Biochemist: The target is a bacterial methyltransferase domain-containing protein: MDTIVYLKNMLRDKQVASFTPTSIFGIKKVCDKIDFRKKNVIIEYGPGTGVFTRYLLDNLTPDSTIILIERNVEFVNILQNAFRDPRLVIYHESAENVVELLARSSIKNADYIISGIPFSFLPHPLRNTIVKKSAECLRPGGKFLAYQTFFQLDKFLKDYLDMHFKKVRTEFCIRNAPPIRIFEAIK

The starting minibinder is: MLTPAQREKIVATAQQFKQYVEAKTKYVGLSEEDKQEAKDAFLDFMGALFGEENLSAIEEIFNEVMK

Co-folded model of the target and the binder:
Amino acid sequence: MDTIVYLKNMLRDKQVASFTPTSIFGIKKVCDKIDFRKKNVIIEYGPGTGVFTRYLLDNLTPDSTIILIERNVEFVNILQNAFRDPRLVIYHESAENVVELLARSSIKNADYIISGIPFSFLPHPLRNTIVKKSAECLRPGGKFLAYQTFFQLDKFLKDYLDMHFKKVRTEFCIRNAPPIRIFEAIK
Amino acid sequence: MLTPAQREKIVATAQQFKQYVEAKTKYVGLSEEDKQEAKDAFLDFMGALFGEENLSAIEEIFNEVMK
């Protein structure tokens, strides 16, 4: 009950979204880890107004799919109005339901998951559940890609990635303002 | 010796850190230990970027922003 109230209030706070900031520099560094030359199934958590989503759509093949999972209904409405692309599926849901949402889309595995979720603001059980289910949804060799400001602690994201993924790489994007840390977790 | 552009970037980044601490305290809570660890990560990163010889100046800017 208290968790639901916290999540609702936190997800509506625009200030919280600023702690997973992205710029064209950050988007390009994340997308360098994606093979756009083939058919892809990509899941995006917390797309917000769709800045990253637009970059993905501009680079994906016509037979690819993007699944957006967005908890904030205001962003869902913005995304639905901003995009008219047959490759795009939008769910007003929590990322903890990702396994069920893939099944609803008749998709077995994702190739990539890209996360703009503010993990340091989630309770511990929810962080673990989202990361665990993300690993379950990915094909072998698939990647969970995430970004956040560089000063956010490992205990809020990286430790969960290390727990559920075969290999985790990190790097910085110093041209981003503020600088961000990028995570590449490989199943 | 920090340039004006470097100083501006340190100020802006420290302001984002302050907002993060405020928001995390508001919604989740932030222990003093975790706050100090995050401050240490901030200073270590900014020192690596802008030079260890500038750490005193960087920390002075950080402390001024955090007031």

All structures here are modelled, so every effect on binding is predicted rather than measured.

What happens with the binder substitutions F17L+Y20F+E37K?

Structural biologist: Binder F17 touches target F151, and E37 touches target L153. Y20 sits among target F19, F121, F151 and Q152 and hydrogen-bonds to S120. Predicted binding is much weaker, and the variant has no reliable placement. Losing the tyrosine hydroxyl may contribute, but its effect isn't isolated.

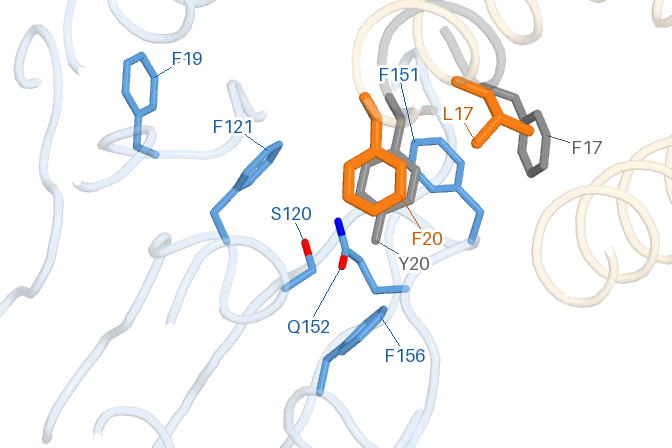
Binder Y20F and F17L near target F19, S120, F121 and F151, with old side chains gray, new ones orange and target residues blue. Only one of the repeated predictions is pictured each time, with dashes for its possible hydrogen bonds; only those that persist from model to model count as bonds in the text.

Biochemist: What about Q16L+K24R+E37N?

Structural biologist: Binder Q16 rests on target P178 and E37 on target L153, while K24 touches target F121 and F156 and hydrogen-bonds to the S120 backbone. This gives a large predicted loss, with no dependable bound structure to show why.

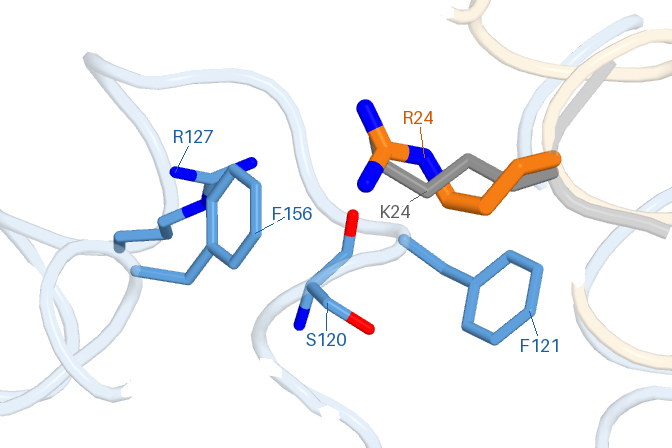
Binder K24R near target S120, F121, R127 and F156.

Biochemist: And Q16F+Y27S?

Structural biologist: Binder Q16 touches target P178; Y27 lies against target M10 and V16 and hydrogen-bonds to D13. By the model, this variant is far less likely to bind, and its position is uncertain. Removing the ring at 27 or adding one at 16 could be responsible.

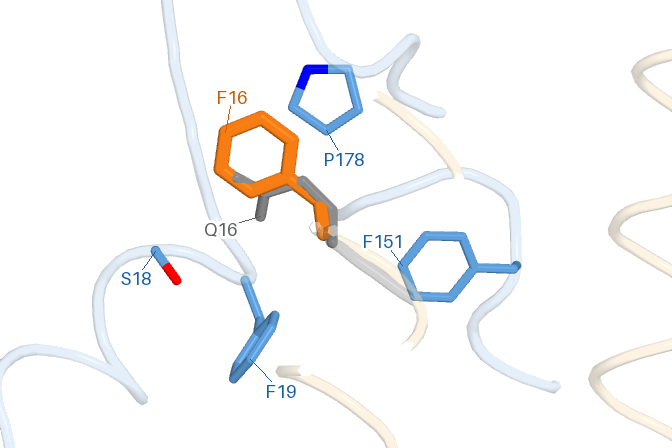
Binder Q16F, overlaid on the earlier design's pose, near target F19, F151 and P178.

Biochemist: How does Y20L+E37Y+M46Y fare?

Structural biologist: Binder Y20 occupies the target's aromatic cluster, E37 meets target L153, and M46 meets target F150. The modelled interaction gets much weaker, and no clear arrangement emerges. Leucine may be a poor replacement for tyrosine's ring and hydroxyl, though the new tyrosines could also interfere.

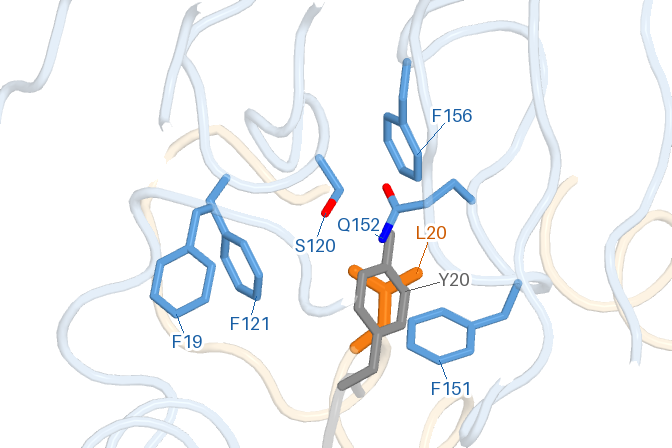
Binder Y20L near target F19, S120, F121 and F151.

Biochemist: What does K24R do alone?

Structural biologist: The lysine contacts target S120, F121 and F156, close to the positive R127. Predicted binding is much weaker. Arginine keeps the packing and backbone hydrogen bond, while binder Y20 loses its packing with target Q152, as does binder D34 with target K155. These modest shifts don't readily explain so large a loss.

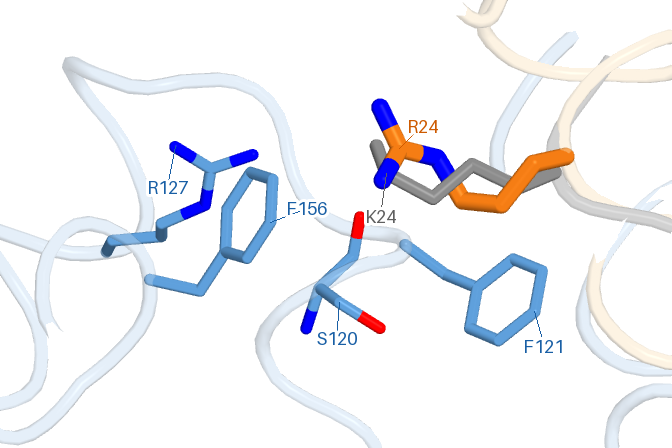
Binder K24R beside target S120, F121, R127 and F156.

Biochemist: What comes of K9S+Q16M+F42Y?

Structural biologist: Binder K9 hydrogen-bonds to the backbone of target I174, Q16 touches target P178, and F42 touches target F150. The combination is predicted to be strongly deleterious. M16 and Y42 keep those partners, and Y42 adds target F151, but S9 makes no lasting contact. Binder Y20 also loses its hydrogen bond to target S120, so the missing bonds may outweigh the added packing.

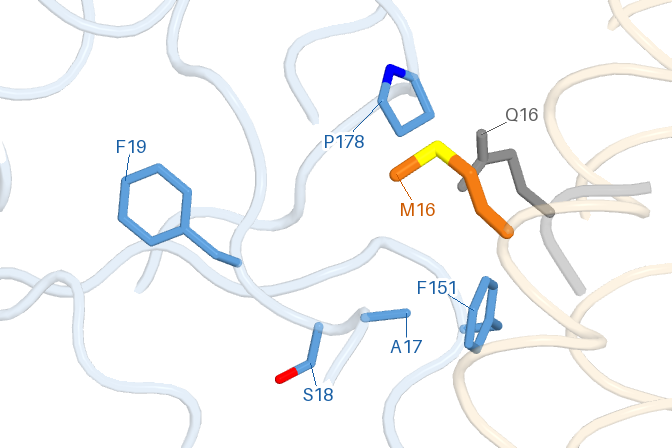
Binder Q16M near target F19, F151 and P178.

Biochemist: And E37Q+M46Q+L49E?

Structural biologist: These residues on the binder's second helix touch target L153, F150 and I174, respectively. There is a large predicted loss, without a trustworthy complex. Putting polar side chains at 46 and 49, against nonpolar partners, is a plausible cause.

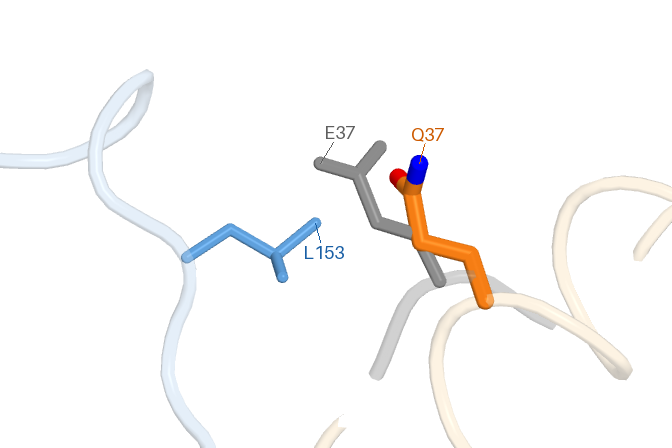
Binder E37Q, overlaid on the earlier design's pose, beside target L153.

Biochemist: How about F17W+K24E+V28L?

Structural biologist: Binder F17 contacts target F151, K24 contacts target S120, F121 and F156, and V28 leans on target F121. Predicted binding is far weaker, and the placement is unresolved. Glutamate might seem suited to nearby target R127, but it could sacrifice lysine's backbone hydrogen bond, and the other two substitutions add bulk.

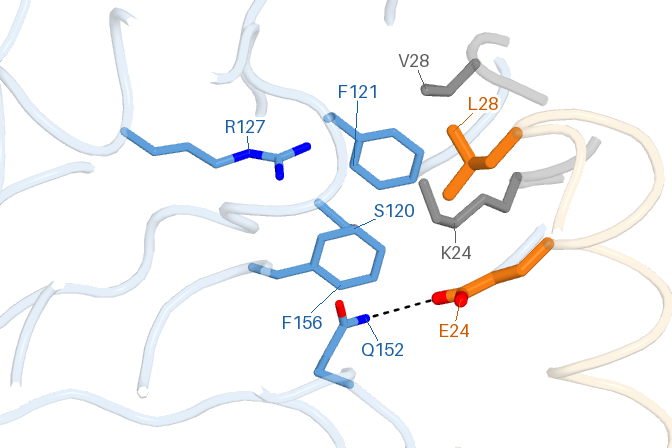
Binder K24E and V28L near target S120, F121, R127 and F156.

Biochemist: What happens with A23V+K24E+A38T?

Structural biologist: Binder A23 sits against target F19 and F121, K24 bonds to target S120, and A38 only grazes target F151 and L153. The model makes this variant much less likely to bind and cannot place it reliably. Both variants containing K24E lose, but neither isolates it. The starting sequence remains the best design so far.

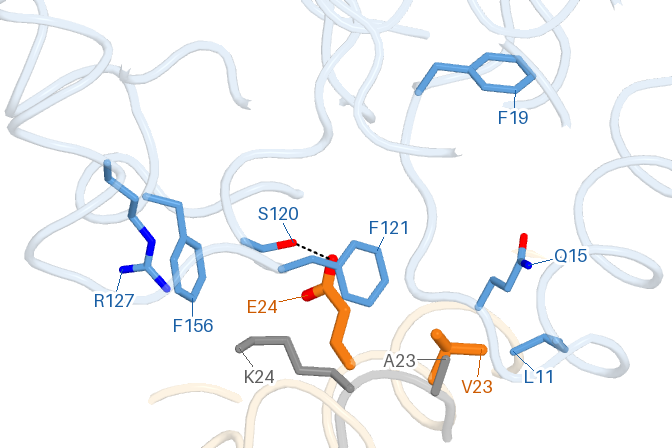
Binder K24E and A23V near target F19, S120, F121 and R127.

Biochemist: What about A41K?

Structural biologist: This alanine, on the second helix, hardly reaches target F150. The substitution is predicted to be beneficial and is carried forward. Lysine lies along target F151, Q152 and L153, and binder Q16 picks up target F19. The longer side chain probably covers enough surface to offset the nearby positive charge of target R181 and some packing lost elsewhere.

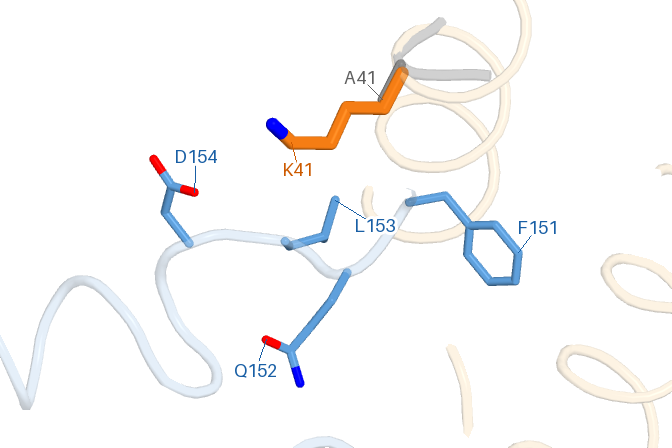
Binder A41K near target F151, Q152, L153 and D154.

Biochemist: With that in place, what does Y20H+V28L+E37H do?

Structural biologist: Binder Y20 contacts target F19, S120, F121 and F151, V28 touches target F121, and E37 touches target L153. The modelled interaction gets far weaker, leaving no credible bound arrangement. Every variant replacing Y20 has lost, which suggests that tyrosine matters, although each includes other substitutions.

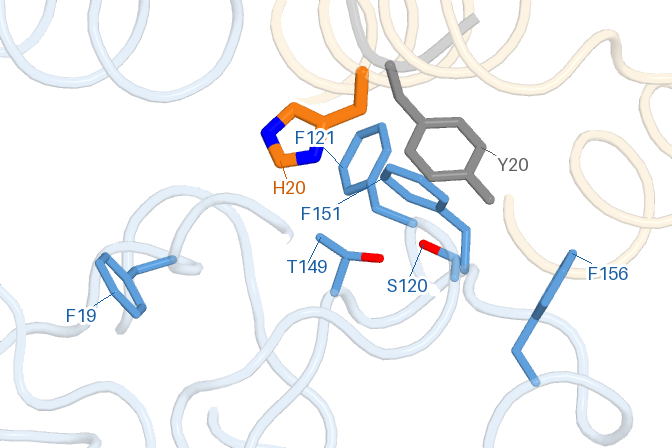
Binder Y20H near target F19, S120, F121 and F151.

Biochemist: And T13S+Q16S?

Structural biologist: On the first helix, T13 touches target F150, and Q16 touches target F19 and P178. Predicted binding is stronger, making this the best design so far. The serines keep target F150 and P178, respectively, and binder M46 regains contact with F150. Smaller side chains may let the helices settle better, but neither substitution can take the credit alone.

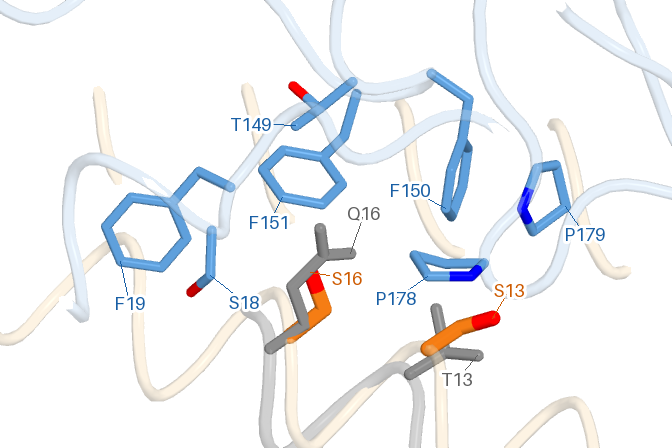
Binder Q16S and T13S near target F19, F150 and P178.

Biochemist: How does A12I+K24R+A38M fare?

Structural biologist: Binder A12 has no consistent contact, K24 touches target F121 and F156 and bonds to the S120 backbone, and A38 skims target F151 and L153. The result is a predicted gain, and all three are kept. I12 reaches target A177, and M38 nestles against target F151, L153 and F156. R24 retains the aromatic contacts but loses the hydrogen bond. Since K24R alone was a large predicted loss in the starting design, the new nonpolar packing may be the benefit, or arginine may suit the altered surroundings.

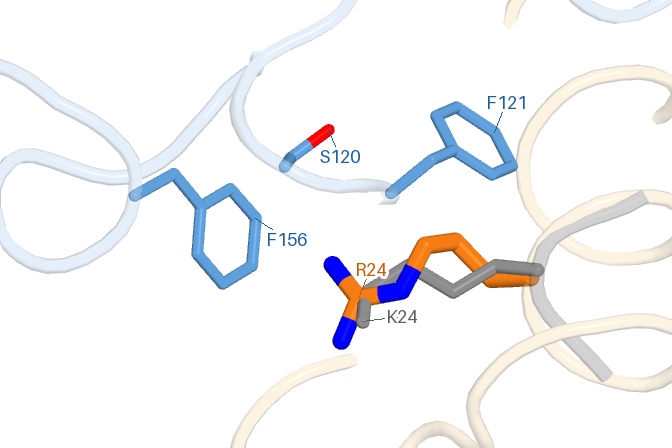
Binder K24R near target S120, F121 and F156.

Biochemist: What does S16F do?

Structural biologist: The serine now touches target F151 and P178. Predicted binding is weaker, so serine stays. Phenylalanine adds target S18, F19 and T149, but binder Q19 loses target F19, and binder Y20 trades target Q152 and F156 for T149. The ring seems to win its contacts at its neighbours' expense.

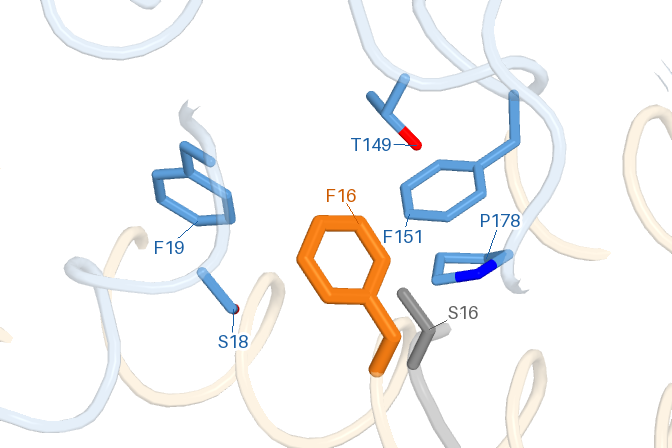
Binder S16F near target S18, F19, T149, F151 and P178.

Biochemist: And Y27F+E37G?

Structural biologist: Binder Y27 lies against target Y6, M10, D13 and V16, with a hydrogen bond to D13, and E37 touches target L153. The pair is predicted to be about neutral and isn't carried forward. F27 loses the D13 bond but keeps most of the packing and a backbone hydrogen bond to target Y6, while G37 scarcely reaches L153. The hydroxyl and the glutamate both look dispensable here, though new contacts from binder K41 and F42 may compensate.

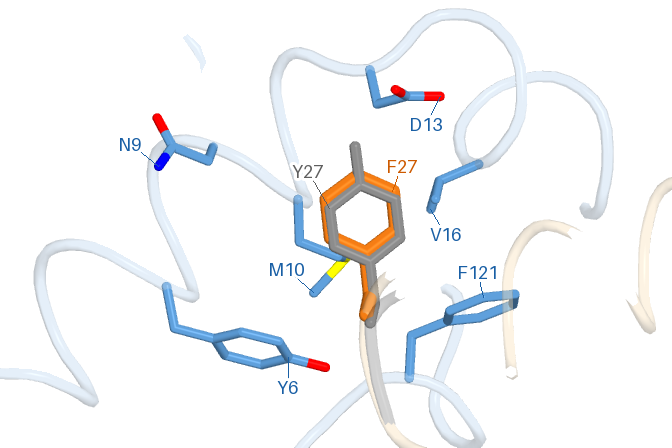
Binder Y27F near target Y6, M10, D13 and V16.

Biochemist: Which design is best overall?

Structural biologist: It carries A12I+T13S+Q16S+K24R+A38M+A41K, and its predicted binding is much stronger than at the start, with a confidently modelled interface. Its sequence is: MLTPAQREKIVISAQSFKQYVEARTKYVGLSEEDKQEMKDKFLDFMGALFGEENLSAIEEIFNEVMK

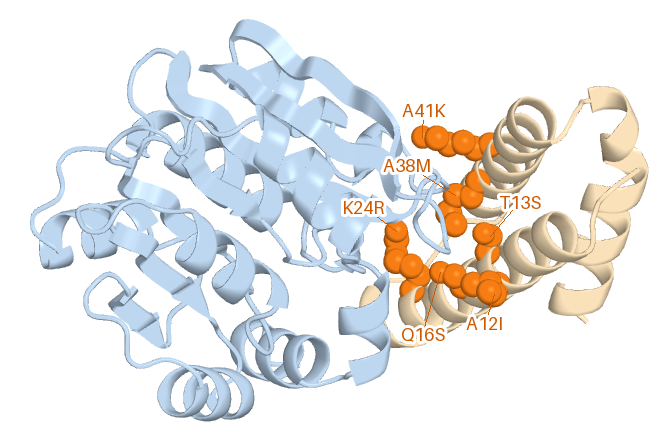
The whole final complex, with the target pale blue, the binder pale orange and side chains that differ from the start as orange spheres.

Biochemist: So what does this target want from a binder?

Structural biologist: The predictions favor two helices covering a largely nonpolar surface. Binder F17, Y20, A23 and V28 meet the target's cluster of F19, F121, F151 and F156, with Y20 also bonding to target S120. Hydrophobic binder residues at 42, 45, 46 and 49 cover target F150, F172, I174 and P179, and an aromatic ring at 27 covers target M10 and V16. Around these, binder K9 bonds to the target's I174 backbone, while binder K26 and D34 form salt bridges with target D13 and K155.

The clearest single predicted gain is lysine at 41, which in the final design bonds to the target's Q152 backbone and pairs with D154. The predictions also favor serines at 13 and 16 and larger nonpolar residues at 12 and 38, though only as combinations. They argue against a bulky ring at 16, and arginine at 24 appears to depend on context. More tentatively, they disfavor replacing Y20, removing the ring at 27, putting glutamate at 24, or making 46 and 49 polar.